Engineer: The target is NrdC thioredoxin, with this sequence: MLEVYGFDPLELECKPCLNAKRLLDVRGVNYVFLPIAKISKTEEHKVNKADLTRRAKEHGVVVTSMPQVFADGEYIGGFEELKMWVDANA

The starting binder is: GEEEQRAALRAIEAVIDAYLEAPPEELEAHADELSRLFARFQEVMPPDNRLANRAAAHFTGFLYRYPPDRTEEDERNAEAILRRIKRLIRELLA

Predicted structure:
């Protein structure tokens, strides 16, 4: 199960985030999209941002781009790493 | 076209420079402007431009981390991302 953290399109158009969703949709790969906002106004945004920050730190990662992707709880990286993962696993 | 692309790039560079030199109370205004410029950047830059796509990725990183926690480390991280964006912008303008 892939977990994709990305900007909520209602808050910020993030083409890399949208491209990740489109790739997974086209390839038929199951994922959960976990929306974040620059200024977190909903509980969902707050939880997702806090979780991403914590999980990234646990892997020694400072988040410097979006989206960020986990596969079965394991950090795989951003969009380029997701493309490679899909090619290898789907 | 190309003139719209160059205008968007120069505007981003100018606001990054302003952010990096601004006192703390002015940072939010500059970050808000960068958000607007990011939207424009995505509209005018070709979708298959590798440098533009790398700059967009770093833009999302900056917007994710803003506002920083006002620790020295968080401020350095935010500034580092902006400097990376600026380098890519300068390459696009070259």
């Amino acid at each position: 199960m892939l977990e994709v953290y990305g900007f909520d399109p209602l808050e910020l158009e993030c083409k890399p985030c949208l491209n990740a969703k489109r790739l997974l949709d086209v390839r038929g790969v199951n994922y959960v999209f976990l929306p974040i906002a620059k200024i977190s106004k909903t509980e969902e945004h707050k939880v997702n941002k806090a979780d991403l920050t914590r999980r990234a730190k646990e892997h020694g990662v400072v988040v410097t781009s979006m989206p960020q992707v986990f596969a079965d709880g394991e950090y795989i990286g951003g969009f380029e790493e997701l493309k490679m993962w899909v090619d290898a696993n789907a | 076209g190309e003139e719209e692309q160059r205008a968007a790039l120069r505007a981003i560079e100018a606001v990054i420079d302003a952010y990096l030199e601004a006192p703390p109370e002015e940072l939010e205004a500059h970050a808000d402007e960068l958000s607007r410029l990011f939207a424009r950047f995505q509209e005018v830059m070709p979708p298959d431009n590798r440098l533009a796509n790398r700059a967009a990725a770093h833009f999302t990183g900056f917007l994710y981390r803003y506002p920083p926690d006002r620790t020295e480390e968080d401020e350095r991280n935010a500034e580092a991302i902006l400097r990376r964006i600026k380098r890519l912008i300068r390459e696009l303008l070259a």

Analyst: All structures and binding effects discussed here are predicted, and none is measured.

Engineer: Is L63H+Y64R in the binder affinity-enhancing, affinity-reducing or affinity-neutral?

Analyst: Strongly affinity-reducing, by prediction. Both positions are on binder helix 3. Leu63 lies against target Leu12 and Lys38, while Tyr64 nestles among target Ile36, Lys49, Leu52, Val63 and Met66 and hydrogen-bonds to Lys49 and Thr53. The variant has no reliable bound structure. Polar replacements probably suit this largely nonpolar patch poorly, though their effects can't be separated. The start remains the working design.

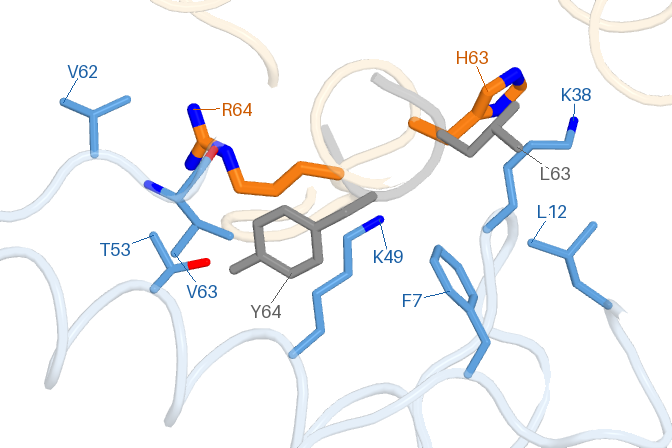
L63H+Y64R is laid onto the earlier pose near target Leu12, Lys38, Lys49 and Thr53, with old side chains gray, new ones orange and target residues blue. The close-ups each come from a single predicted structure, whose polar contacts are dashed; the text follows the consensus of the predictions, so the two can differ.

Engineer: Would you label T60R a gain, a loss or neutral for binding?

Analyst: A large predicted loss. Binder Thr60, on helix 3, touches target Phe7, Cys14 and Met66 and hydrogen-bonds to the Met66 backbone. With arginine, no convincing complex emerges. A likely cause is the cost of burying a charge among those nonpolar side chains.

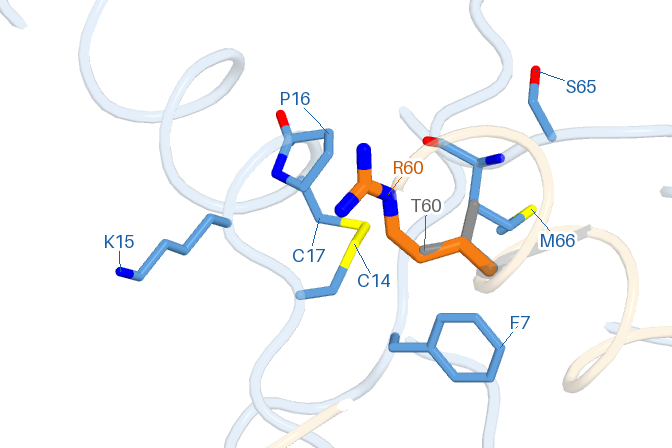
T60R is overlaid on the earlier pose beside target Phe7, Cys14 and Met66.

Engineer: Might F38K be expected to bind more poorly?

Analyst: Yes, much poorer binding is expected. Phe38, on binder helix 2, makes a hydrophobic contact with target Leu12. The lysine variant can't be placed with confidence, perhaps because a flexible, charged chain covers leucine less well than an aromatic ring does.

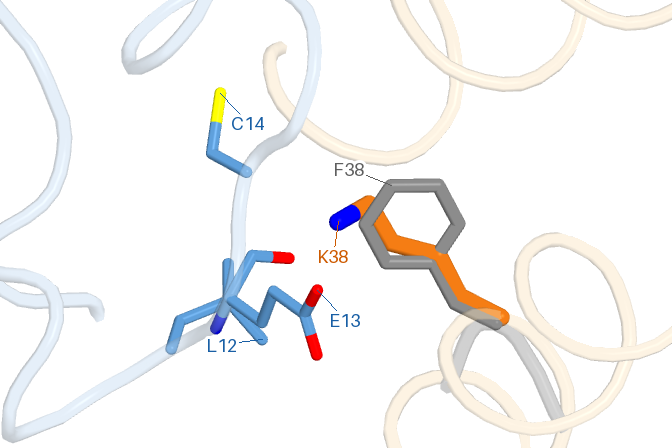
F38K is superposed on the earlier pose near target Leu12, Glu13 and Cys14.

Engineer: How do you categorise the effect of G61D+Y64V on affinity?

Analyst: Sharply affinity-reducing, as modelled. Gly61, on binder helix 3, just grazes target Thr64, Ser65 and Met66. Aspartate adds bulk and charge beside that loop, while valine lacks the reach and hydroxyl of binder Tyr64. Either could explain why no clear binding mode appears.

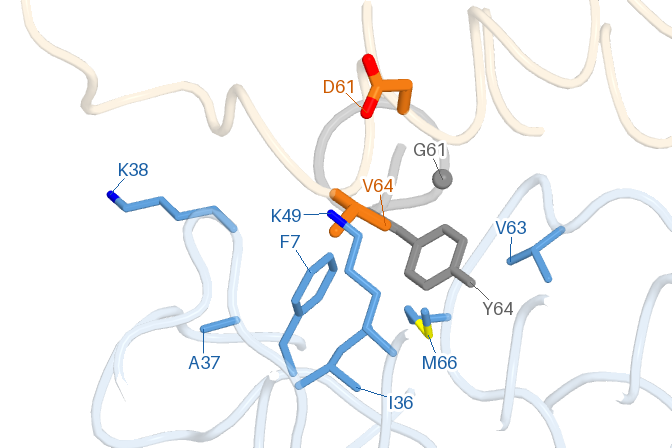
G61D+Y64V is shown with target Phe7, Ile36, Lys49, Val63 and Met66.

Engineer: Is H58M a gain, a loss or neutral?

Analyst: A large computed loss, with no dependable placement on the target. His58, on binder helix 3, only brushes target Thr64, so the contacts don't explain an effect this big.

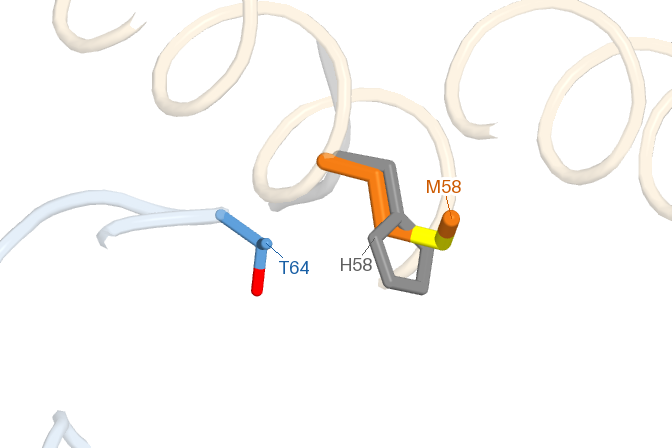
H58M is laid onto the earlier pose next to target Thr64.

Engineer: Should we expect weaker binding from L63V?

Analyst: Yes, it is predicted to be far weaker, and its bound position is uncertain. Valine is still hydrophobic, but it is shorter and less comfortable in a helix. Binder Leu63 may need its particular length and shape to reach target Leu12 and Lys38.

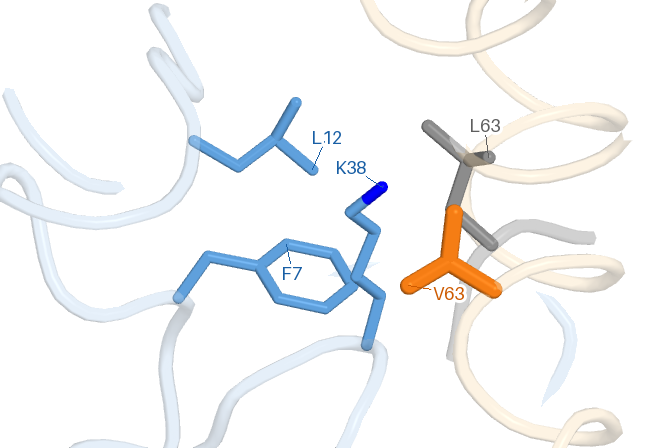
L63V is shown with target Phe7, Leu12 and Lys38.

Engineer: Does G61N enhance affinity, reduce it or leave it alone?

Analyst: It is predicted to reduce it greatly. Binder Gly61 sits lightly against the target loop from Thr64 to Met66, and asparagine alone is enough to leave the complex unresolved. Glycine may be useful here because having no side chain lets the helix approach closely.

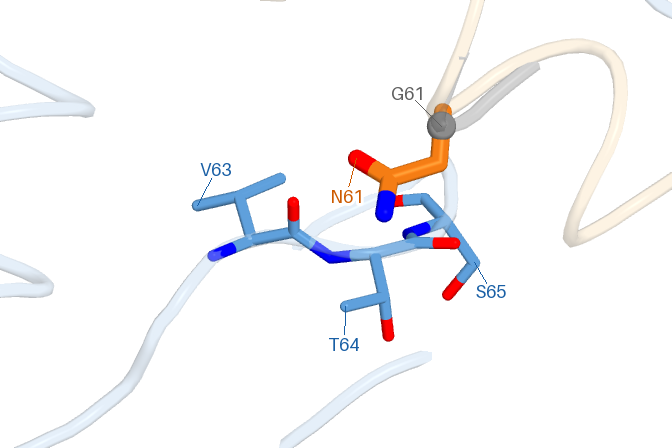
G61N is overlaid on the earlier pose by target Val63, Thr64 and Ser65.

Engineer: Which label fits L63Q: gain, loss or neutral?

Analyst: Loss, and a heavy one in the prediction. No trustworthy arrangement replaces the contacts of binder Leu63 with target Leu12 and Lys38. Glutamine has the length but a polar tip, so alongside valine it suggests that both shape and hydrophobicity matter.

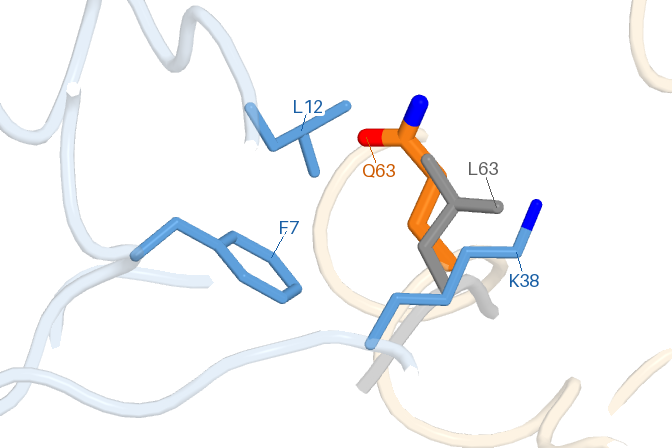
L63Q appears beside target Phe7, Leu12 and Lys38.

Engineer: Might Q42N+Y64I bind less well?

Analyst: Yes, far less well is the expectation, with no settled pose. Gln42, on binder helix 2, rests on target Lys15 and hydrogen-bonds to the backbone of Glu13 and Lys15. Asparagine may fall short of them, but isoleucine also removes the ring and hydroxyl of binder Tyr64, so the blame can't be assigned.

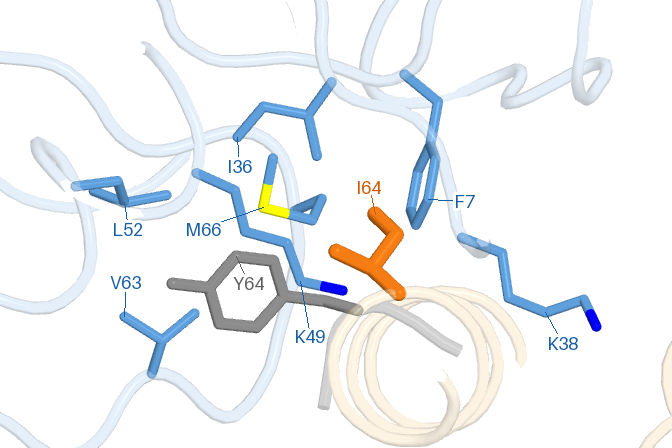
Y64I is superposed on the earlier pose among target Ile36, Lys49, Leu52, Val63 and Met66.

Engineer: What is the affinity category for L63S+Y64W?

Analyst: Affinity-reducing by a wide predicted margin, without a credible complex. Serine offers little surface to target Leu12 and Lys38. Tryptophan keeps binder position 64 aromatic, but is bulkier and has no hydroxyl to offer target Thr53. Since other Leu63 mutations suffice for a loss, this says little about tryptophan itself.

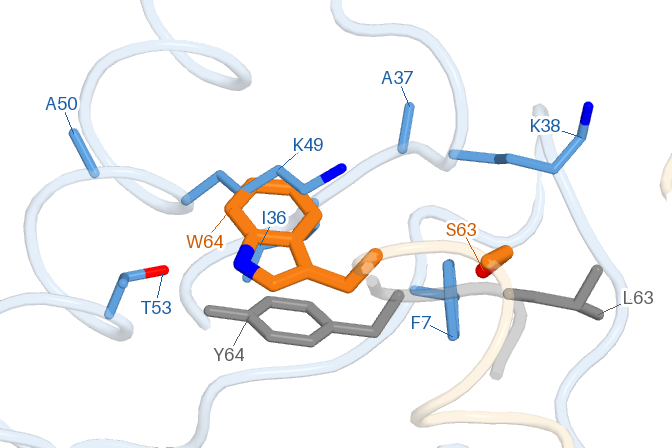
L63S+Y64W is laid onto the earlier pose near target Ile36, Lys38, Lys49 and Thr53.

Engineer: Gain, loss or neutral for R10E+L63R?

Analyst: A large modelled loss, and the docking is uncertain. Arg10, on binder helix 1, has no persistent contact with the target. Arginine at binder position 63 would put positive charge near target Lys38, making it the likelier cause, though the charge reversal on helix 1 could affect the binder's fold.

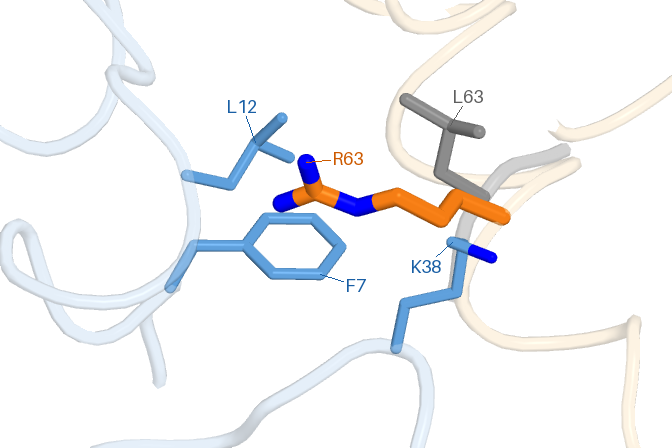
L63R is overlaid on the earlier pose with target Phe7, Leu12 and Lys38.

Engineer: Would Q42D+A57L be expected to bind more weakly?

Analyst: Yes, much weaker binding is expected, with no well-defined complex. Aspartate may not reach the target backbone that binder Gln42 bonds to. Ala57, on binder helix 3, skims target Thor64, Ser65 and Met66, where leucine might crowd the loop. Neither effect is isolated.

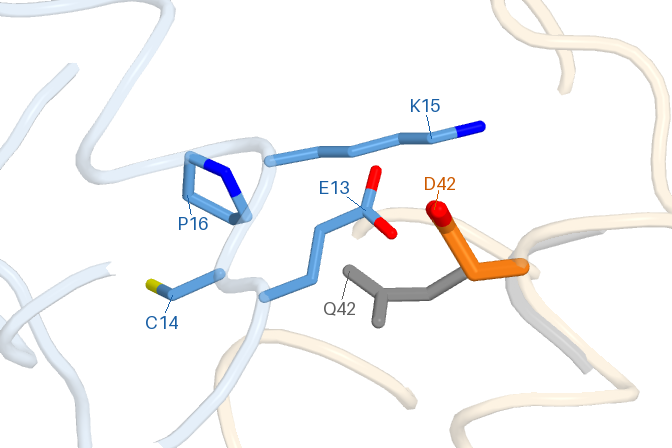
Q42D is superposed on the earlier pose beside target Glu13, Cys14, Lys15 and Pro16.

Engineer: Is N77R enhancing, reducing or neutral for affinity?

Analyst: Strongly reducing, as computed. Asn77, on binder helix 4, has only glancing contact with target Val62, and the arginine variant finds no reliable placement. That slight contact doesn't account for the result.

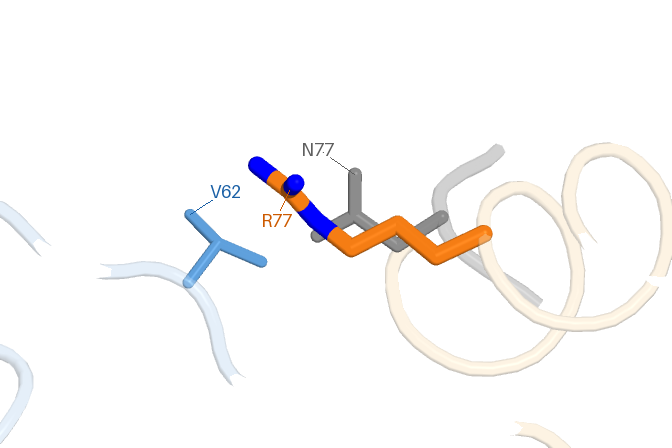
N77R is shown next to target Val62.

Engineer: How would you label H58F+I81A for binding?

Analyst: As a large predicted loss, so the working design is still the start. Ile81, on binder helix 4, leans on target Thr64, which binder His58 also grazes. Alanine could leave a gap there, or phenylalanine could crowd it, but the variant's pose is too uncertain to tell.

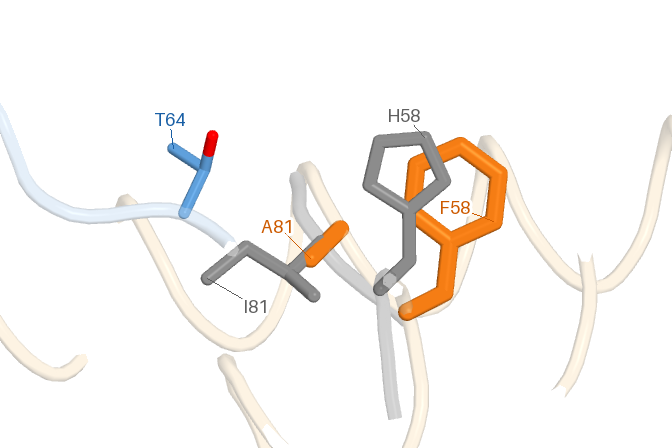
H58F+I81A is laid onto the earlier pose around target Thr64.

Engineer: Might H58T+R65W bind more poorly?

Analyst: No, it is predicted to bind far better, and it becomes the working design. On binder helix 3, Arg65 hardly engages target Val62 and Val63, whereas Trp65 lies against Val62 and hydrogen-bonds to the Val63 backbone. Binder Thr58 stays in light contact with target Thr64 and also brushes Ser65. Elsewhere, binder Tyr64 gains a hydrogen bond to the backbone of target Lys49, Pro68 meets target Ile39, and Asn77 settles against target Val62.

Tryptophan plausibly suits this loop because it combines a broad nonpolar face with a hydrogen-bond donor. The smaller threonine may also ease the fit, so the credit belongs to the pair.

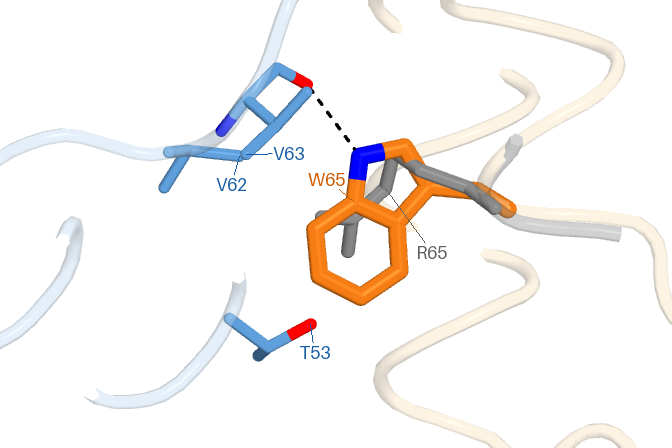
R65W is shown with target Thr53, Val62 and Val63.

Engineer: On that background, how do you categorise S35A+Q42E?

Analyst: About affinity-neutral in the prediction, and it isn't carried forward. On binder helix 2, Ala35 gives up serine's faint contact with target Lys38. Glu42 trades glutamine's packing and backbone hydrogen bond with target Lys15 for a salt bridge to it. Target Phe7 gains contact with binder Leu63 but loses Thr60, and binder Ala57 loses its contact with target Pro16 and its backbone hydrogen bond with Met66. These changes may roughly cancel.

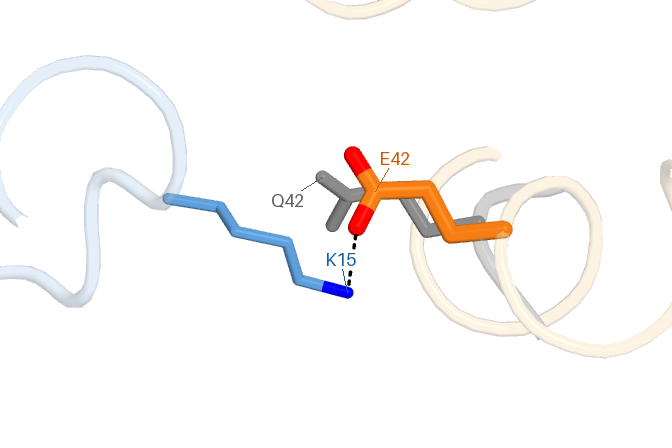
Q42E is shown beside target Lys15, with the old binder laid onto the new pose.

Engineer: Is Q42D+Y64I a gain, a loss or neutral?

Analyst: A large predicted loss against the working design, with no convincing bound structure. Binder Gln42 contacts target Lys15, while Tyr64 fills the patch around target Ile36, Leu52 and Met66 and hydrogen-bonds to Lys49 and Thr53. Since glutamate is tolerated at position 42, losing tyrosine seems the likelier cause, although the shorter aspartate could contribute.

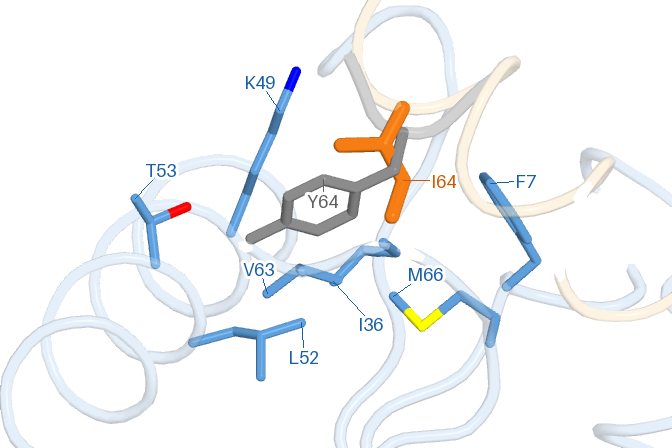
Y64I appears among target Ile36, Lys49, Leu52, Thr53, Val63 and Met66.

Engineer: Should T60Y be expected to weaken binding?

Analyst: No, much stronger binding is expected, and the mutation joins the working design. Binder Tyr60 keeps threonine's contacts with target Phe7, Cys14 and Met66 and extends to Leu12, Glu13 and Pro16. Its hydrogen bond goes to the backbone of target Glu13 in place of Met66. Binder Leu63 comes away from target Leu12, and binder Arg84 from target Thr64.

The ring probably covers this nonpolar surface more fully while its hydroxyl finds a backbone partner. Arginine, in the starting background, suggests that size alone isn't enough.

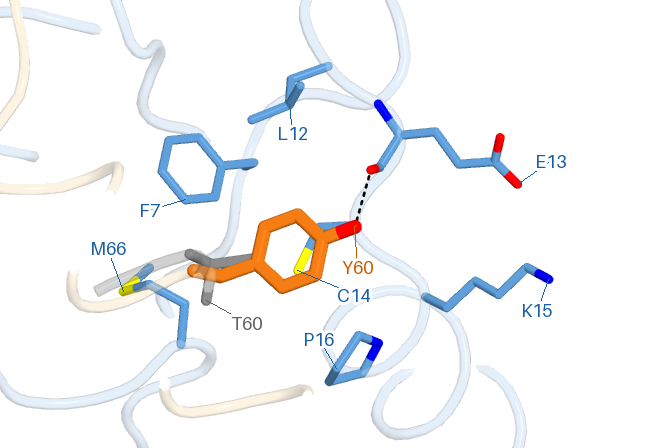
T60Y is shown with target Phe7, Leu12, Glu13, Cys14, Pro16 and Met66.

Engineer: Is Q42M+E43Q affinity-enhancing, affinity-reducing or affinity-neutral?

Analyst: Roughly affinity-neutral, as modelled, so the working design stays. On binder helix 2, Met42 rests on target Lys15 as glutamine does, and Gln43 loses glutamate's marginal contact with that lysine. Packing at position 42 apparently doesn't need an amide.

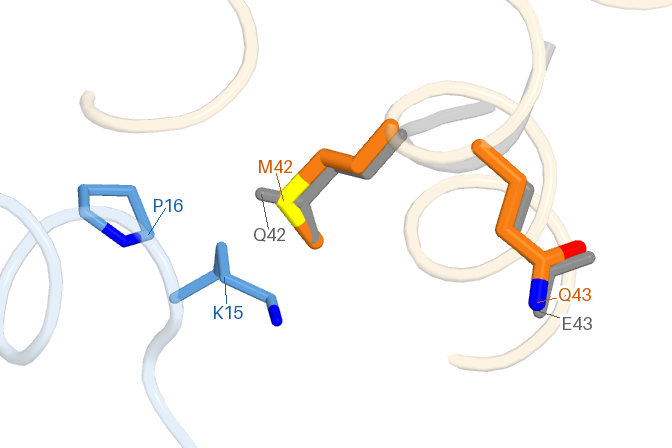
Q42M+E43Q is shown near target Lys15 and Pro16.

Engineer: Which design ranks best overall?

Analyst: The one carrying H58T+T60Y+R65W, which is predicted to bind far better than the start and has a confidently modelled interface. Its sequence is: GEEEQRAALRAIEAVIDAYLEAPPEELEAHADELSRLFARFQEVMPPDNRLANRAAATFYGFLYWYPPDRTEEDERNAEAILRRIKRLIRELLA

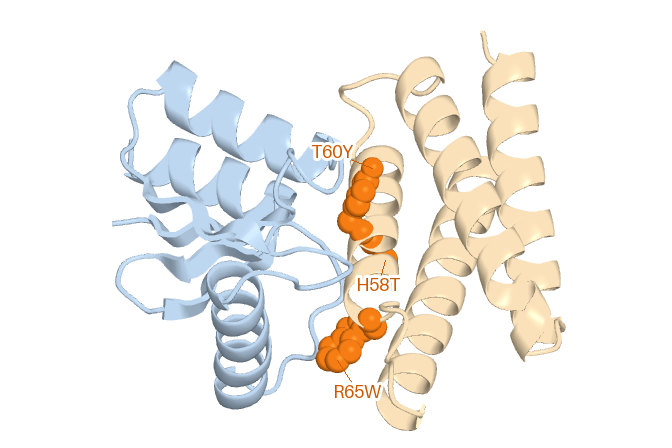
The whole complex shows the target in pale blue and the binder in pale orange, with the H58T+T60Y+R65W side chains as orange spheres.

Engineer: What does this target want from a binder?

Analyst: The predictions favor an interface carried by binder helix 3, with aromatic side chains that both cover nonpolar surface and hydrogen-bond to the target's backbone. Tyr60 covers target Phe7, Met66 and the stretch around Cys14. Tyr64 sits among target Ile36, Lys49, Leu52, Val63 and Met66. Every variant replacing it fares far worse, though each carries another mutation. Trp65 engages target Val62 and Val63, and is favored together with threonine at binder position 58.

Small residues seem to let that helix sit close: Gly61, and Ala57, which touches target Pro16 and pairs backbone to backbone with target Met66. Around the edge, binder Pro68 meets target Ile39, and Ile81 meets target Thr64. Binder position 42, beside target Lys15, accepts glutamine, glutamate or methionine in the combinations seen.

The predictions argue against arginine at binder positions 60 and 77, lysine at 38, methionine at 58 and added bulk at 61. They also favor keeping Leu63, since even valine is costly in the starting design, although its contacts recede once Tyr60 is present.